Client: The site that interests me includes the isoleucine at the very end of the target, the chemotaxis protein CheW from a Burkholderiales bacterium.

The target sequence is: MAKRVSLREYQHGLVARLRAVADAPAAPVSMLGLQIGRDNWLVELSDAGEVLPLPNFVSVPLTRSWYCGVANVRGNLYSIVDLAAFIGETPTHPTVDSRVLLVGQKFGVNCGILVSRMLGLRKPEQLTRKEQTSIDRPWIKAQYLDDDGALWTELAMRELIQHPDFLQVGI

My starting minibinder, 71 residues long, is: SSPPLDIEAFSEGLKALLNLVKEVREERGDDEDDEEDERLVARFVIQVFQQYPDHREELREAIRKVREELR

Structure prediction before any mutation:
């Protein structure tokens, strides 16, 4: 026999859960570190999908040099993009450390970003935000210095994948 | 400016993409066709047509030949 919860009892439970969320201490927020070219980059975990070893991809003629090609990722086609090359840096030379970071599923696109290597999670308390604005580069969300004085650049994933230059893969 | 159209490169690229779509569909077994696969191929073809508007008939003939070859 299924038990019924009264409307009043349900509403009290909902209000209690909302208050618990509002009063909870902030969860630690970590970002995923990437090496793009020679530079350190950060991506919010919620913007990132799976990290894969470099897949075999098929080159597509008549496309921009930063468009690496198309890969079969567990029965789905993915576009593979060299972000270093896209932003005008030296194209990524694949090594055993190279990885593809899939764009988060929330964005609804089958796209992976070729990176030189993964740099692991970075804790927010180890990063000091710099005042940085770049109207020319909408895919840069913010920049930080770590405890060693190294520069980290946070990728604005949505701005990148929606950018007209990123969408124009043909030469 | 765009380089001159390399019709052989376009044809080889289209063949490679269509063969990859076939591979992905066979890997999924009896699964339904995925519109994402077709959208990716279409995006490639459309961008080539847009970049080379004066070559539309040549491109259409290349597409016809590739599809016939892969039949």
């Amino acid at each position: 026999m299924a038990k019924r919860v009264s409307l009043r009892e349900y509403q009290h439970g909902l209000v209690a859960r909302l208050r618990a969320v509002a009063d909870a201490p902030a969860a630690p927020v970590s970002m995923l570190g990437l090496q793009i070219g020679r530079d350190n980059w950060l991506v919010e975990l919620s913007d990132a999908g799976e990290v894969l070893p470099l897949p075999n991809f098929v080159s597509v003629p008549l496309t921009r040099s930063w468009y690496c090609g198309v890969a079969n990722v567990r029965g789905n086609l993915y576009s593979i993009v060299d972000l270093a090359a896209f932003i005008g840096e030296t194209p990524t030379h694949p090594t055993v450390d190279s990885r593809v970071l899939l764009v988060g599923q929330k964005f609804g696109v089958n796209c992976g970003i070729l990176v030189s290597r993964m740099l692991g999670l970075r804790k927010p308390e180890q990063l000091t935000r710099k005042e940085q604005t770049s109207i020319d580069r909408p895919w840069i969300k913010a920049q930080y210095l770590d405890d060693d004085g190294a520069l980290w650049t946070e990728l604005a994933m949505r701005e990148l994948i929606q950018h007209p230059d990123f969408l124009q893969v043909g030469i | 400016s765009s380089p001159p159209l390399d019709i052989e490169a376009f044809s080889e690229g289209l063949k490679a993409l269509l063969n990859l779509v076939k591979e992905v569909r066979e890997e999924r077994g009896d699964d339904e066709d995925d519109e994402e696969d077709e959208r990716l191929v279409a995006r490639f073809v459309i961008q080539v047509f847009q970049q080379y508007p004066d070559h539309r008939e040549e491109l259409r003939e290349a597409i016809r030949k590739v599809r016939e070859e892969l039949r």

Consultant: That isoleucine is target I171, and the binder meets the site mainly through its first and second helices. Every structure and outcome we discuss is a computed prediction, with no measurement behind it.

Client: The first candidate is R28L. Binder R28, in helix 1, rests against target G75 and hydrogen-bonds to its backbone. How does predicted affinity compare with the starting design, our baseline?

Consultant: It is predicted to fall short, so R28 stays. The variant cannot be placed reliably, but a leucine side chain cannot donate that hydrogen bond, which may explain the loss.

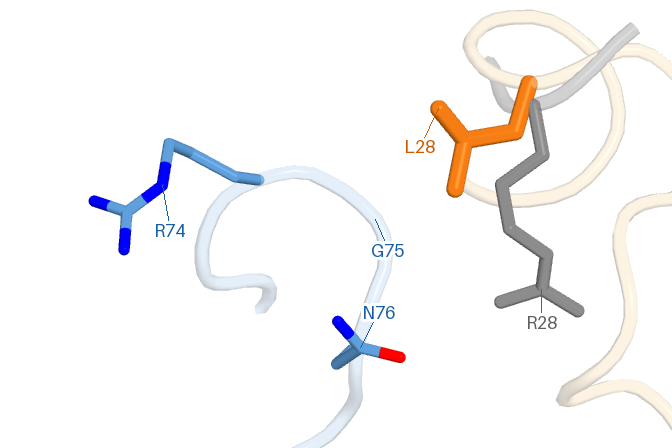
R28L near target R74, G75 and N76, with the old side chain gray, the new one orange and target residues blue. These views use one predicted model apiece and draw its polar contacts as dashes; the text follows the consensus of the predictions, so the two can differ.

Client: Binder V24, in helix 1, touches target N72, G75 and L77. Would I regret ordering V24A?

Consultant: No, predicted binding improves, making this the baseline. A24 still touches target G75 and L77, while binder L20 gains target V58 and binder E27 gains target R74 and G75. The smaller side chain probably lets the helix settle closer.

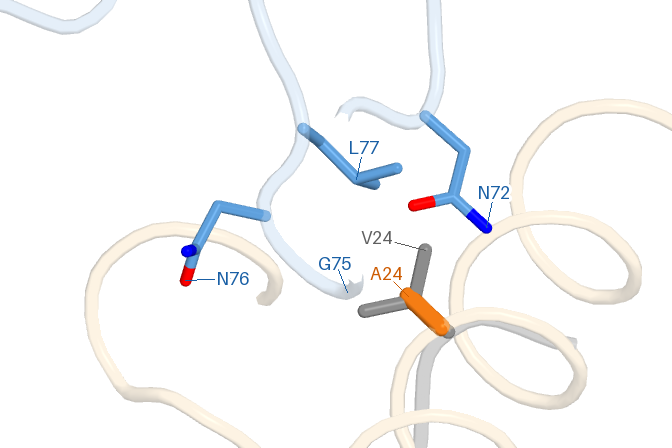
V24A beside target N72, G75, N76 and L77.

Client: Binder L17, in helix 1, lies against target V60 and V70. Characterise the outcome of L17V.

Consultant: Greatly impaired binding is predicted, so L17 stays. No dependable arrangement emerges. Valine is shorter and less suited to helices, so it may fail to reach across this hydrophobic patch.

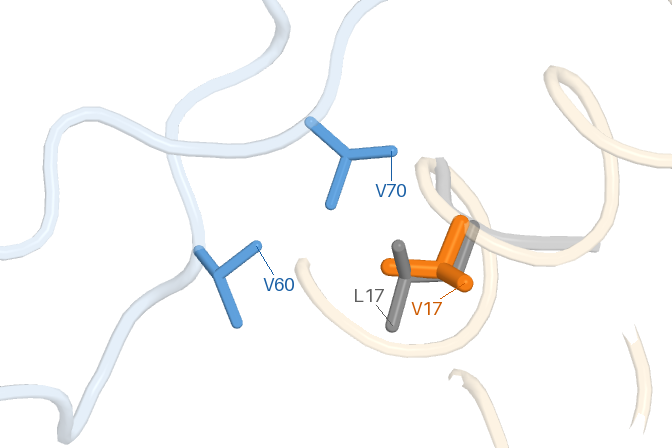
L17V with target V60 and V70.

Client: Binder E36, in helix 2, grazes target N110. Would E36D be preferred over the baseline?

Consultant: No, neither is predicted to bind better, and E36 remains. Aspartate keeps the charge and the marginal contact, suggesting that length matters little here.

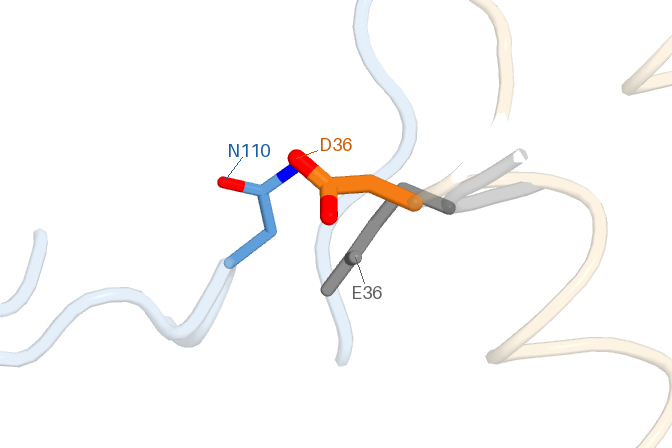
E36D next to target N110.

Client: Binder F10, in helix 1, sits against target L62. Does F10L strengthen predicted binding?

Consultant: No, modelled binding gets much weaker, so F10 stays. The variant's placement is uncertain. Leucine is still hydrophobic, so the ring's size or flat shape is probably what suits this target loop.

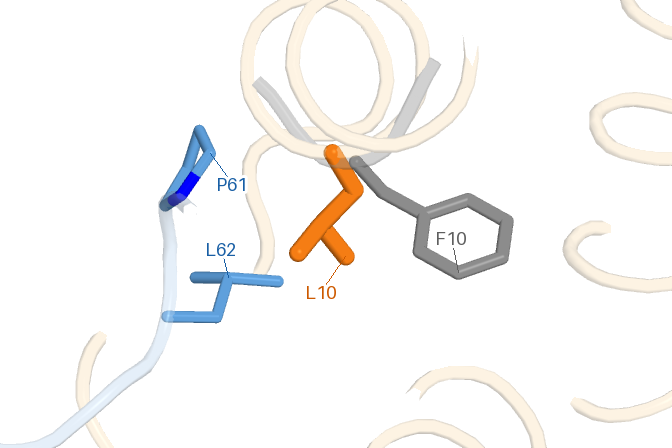
F10L laid onto the earlier design's pose, with target P61 and L62.

Client: Binder F44, in helix 2, contacts target V60. Does F44W make the modelled association less stable?

Consultant: No, it is predicted to be more stable, and W44 joins the baseline. Tryptophan covers target V60 and P61 and hydrogen-bonds to the P61 backbone, while binder D37 gains a hydrogen bond to the target L77 backbone. The larger ring probably helps by adding both surface and an NH donor, which phenylalanine lacks.

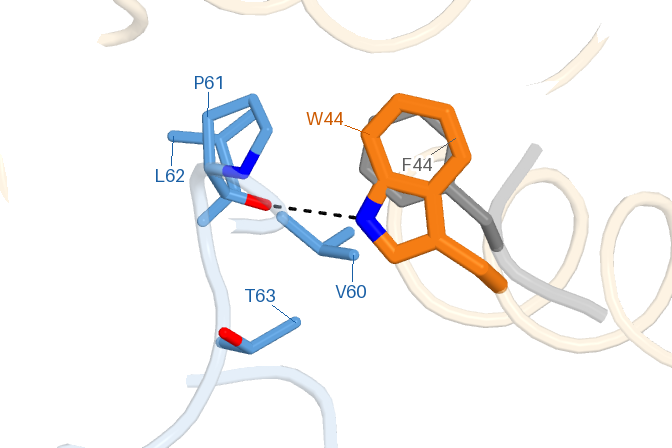
F44W alongside target V60, P61, L62 and T63.

Client: Binder E27, in helix 1, hydrogen-bonds to target N72 and leans on target R74 and G75. How does E27A compare with the baseline?

Consultant: Its predicted affinity falls far short, so E27 stays. Alanine retains only a faint contact with target G75. Losing the hydrogen bond, and perhaps attraction to positively charged target R74, is the likely cost.

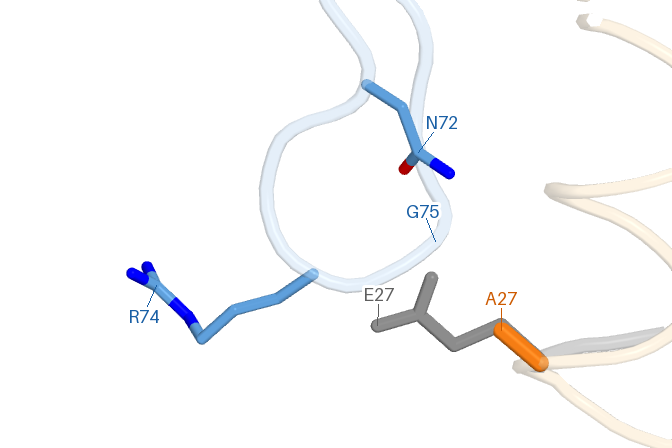
E27A near target N72, R74 and G75.

Client: Back to binder L17, on target V60 and V70. Would I regret ordering L17Y?

Consultant: Probably; predicted binding gets much worse, and L17 is kept. There is no trustworthy pose, but tyrosine may be too bulky or polar. Together with valine's result, this suggests a close fit for leucine.

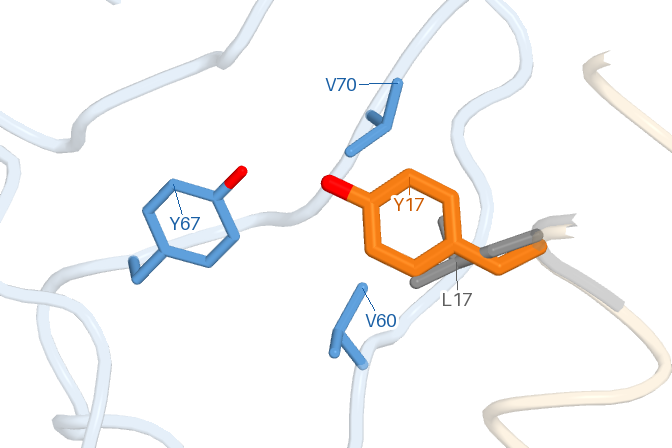
L17Y with target V60, Y67 and V70.

Client: Binder Y52, in a loop, only brushes target L62 and I171. What is the outcome of Y52I?

Consultant: Severely impaired binding is expected, so Y52 stays. The variant has no convincing placement, and such light contacts don't explain the loss. The tyrosine might support the binder's own shape.

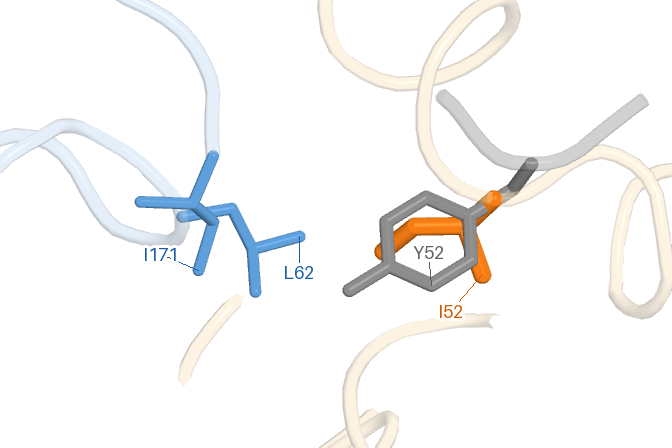
Y52I beside target L62 and I171.

Client: Binder R43, in helix 2, just reaches target L167 in the baseline. Would R43K be preferred?

Consultant: No, predicted binding is about equal, so R43 remains. Lysine keeps the positive charge and hydrogen-bonds to the target L167 backbone, apparently without net benefit.

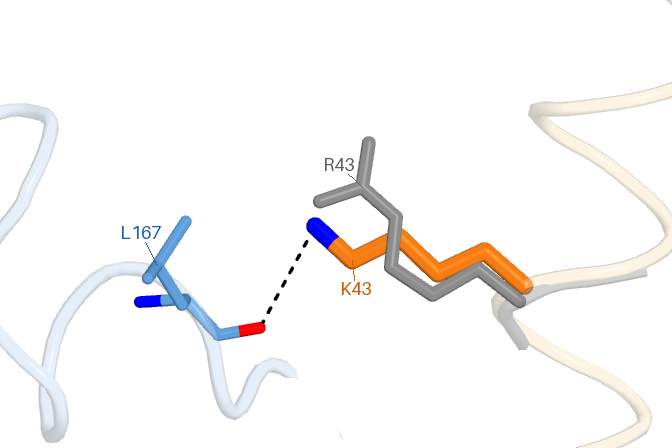
R43K next to target L167.

Client: Binder Q51, in helix 2, rests on target I171. Does Q51S strengthen predicted binding?

Consultant: Yes, it is predicted to, and S51 enters the baseline. Serine hydrogen-bonds to the target I171 backbone. Glutamine does so in the starting design but not just before this edit, so a short polar side chain may hold that bond more readily.

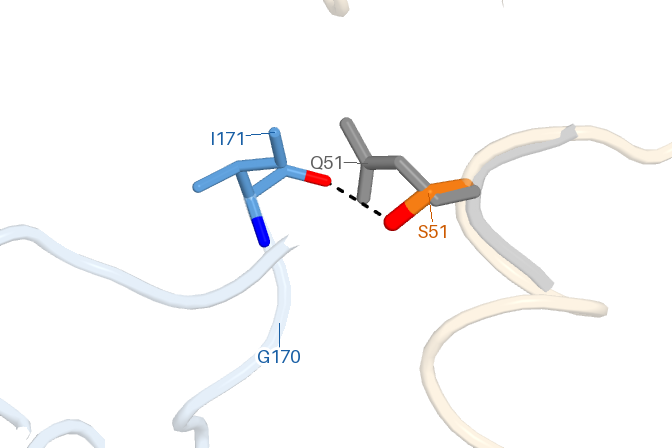
Q51S with target G170 and I171.

Client: Binder L5, in a loop, skims target L62, while binder L20, in helix 1, covers target V58, V70 and L77. Does L5Y+L20E make the modelled association less stable?

Consultant: Yes, far less stable by prediction, so both leucines stay. Y5 makes no consistent target contact, and E20 keeps target V58 and L77 but loses V70. A charge on this hydrophobic patch is a plausible cause, though the two edits cannot be separated.

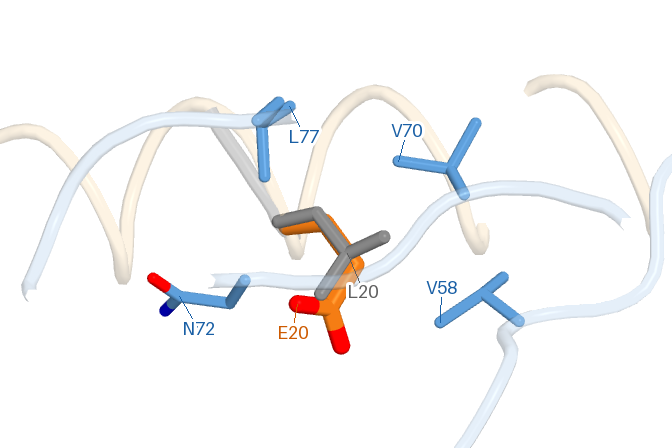
L20E among target V58, V70, N72 and L77.

Client: Binder S51 now hydrogen-bonds to the target I171 backbone. Characterise the outcome of S51M.

Consultant: Impaired binding is predicted, so S51 stays. Methionine lies against target I171 without the hydrogen bond, much as the replaced glutamine does. That suggests the bond is worth more here than extra packing.

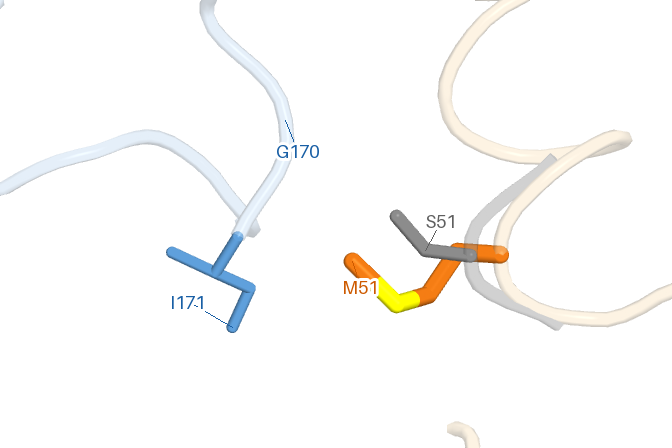
S51M beside target G170 and I171.

Client: Binder S2, in a loop, lightly touches target I171, and binder L40, in helix 2, contacts target V70 and L77. Would the S2L+L40I candidate be preferred?

Consultant: Yes, it is predicted to bind better, and both edits join the baseline. L2 nestles against target I171, while I40 keeps target V70 and L77 and adds Y78. Broader hydrophobic contact probably helps, but neither edit can be credited alone.

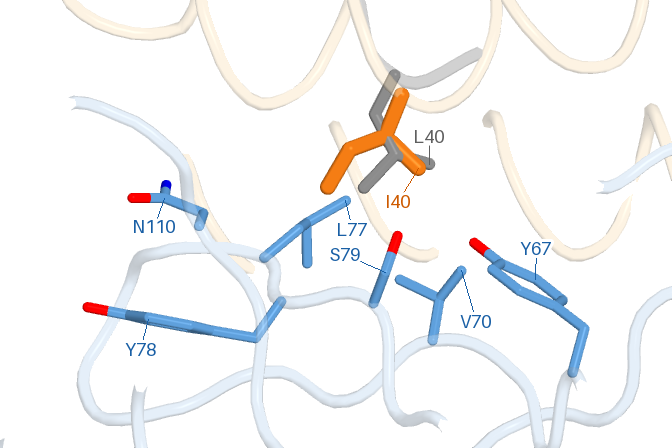
L40I with target Y67, V70, L77, Y78, S79 and N110.

Client: Binder D30, in a loop, has no lasting contact with the target. Does D30S strengthen predicted binding?

Consultant: No, computed binding stays about the same, and D30 remains. Serine doesn't engage the target either, which is probably why the lost charge matters little.

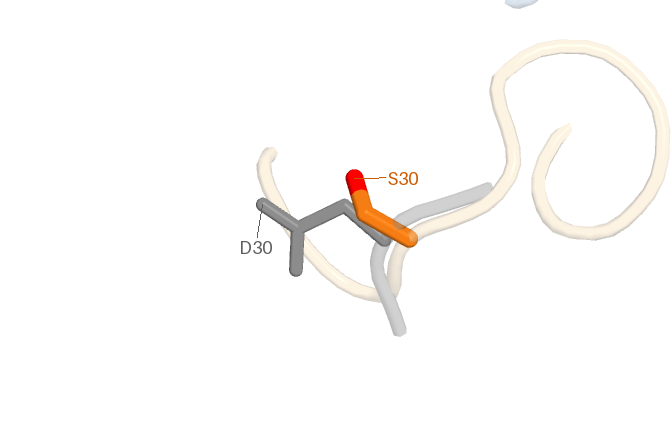
D30S, with no target residue close enough to draw.

Client: Binder R43 now grazes target S79, L167 and V169. Does R43Q make the modelled association less stable?

Consultant: Yes, it is predicted to be less stable, so R43 stays. Glutamine hydrogen-bonds to the target L167 backbone, as lysine does, so that contact doesn't explain the drop. Since lysine is tolerated, positive charge or reach may matter.

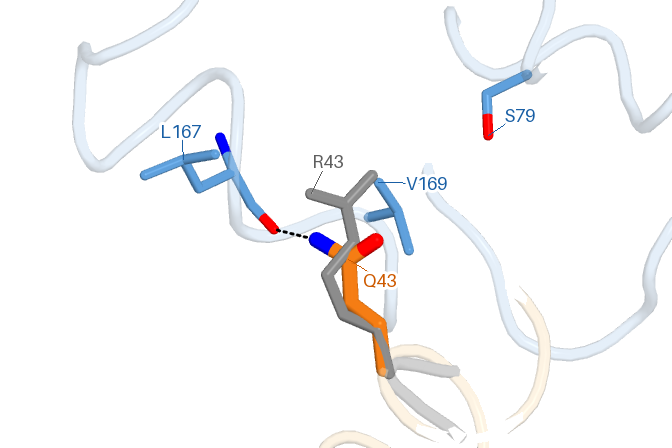
R43Q near target S79, L167 and V169.

Client: Which design is best overall?

Consultant: The one carrying S2L+V24A+L40I+F44W+Q51S. It is predicted to bind far better than the start, with a confidently modelled interface.

Its sequence is: SLPPLDIEAFSEGLKALLNLVKEAREERGDDEDDEEDERIVARWVIQVFQSYPDHREELREAIRKVREELR

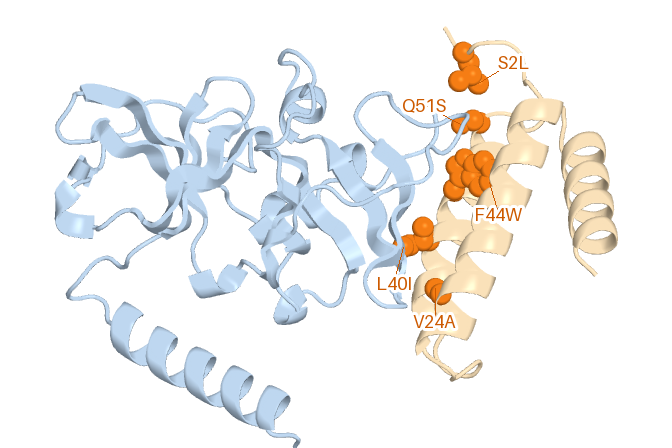
The whole final complex, with the target pale blue, the binder pale orange and side chains that differ from the start as orange spheres.

Client: So what does this target want from a binder?

Consultant: The predictions favor a closely fitted hydrophobic face. Binder L17, L20 and I40 cover the patch formed by target V58, V60, V70, L77 and Y78. Aromatic binder F10 and W44 suit the target loop from V60 to L62, and small binder A24 suits the space by target G75 and L77. Binder L2 adds contact with target I171, though it and I40 are supported only as a pair.

Around that face, they favor hydrogen bonds, mostly to the target's backbone. Binder R28 reaches target G75, binder D37 target L77, binder W44 target P61, and binder Q47 and S51 the target's C-terminal stretch. Binder E27 bonds to target N72 and places a negative charge beside target R74.

On the binder, the predictions argue against resizing L17, trading the rings at 10 and 52 for aliphatic side chains, putting nonpolar residues at 27, 28 or 51, removing the positive charge at 43 and, less certainly, placing a charge at 20. The edits at binder positions 30 and 36 make little predicted difference.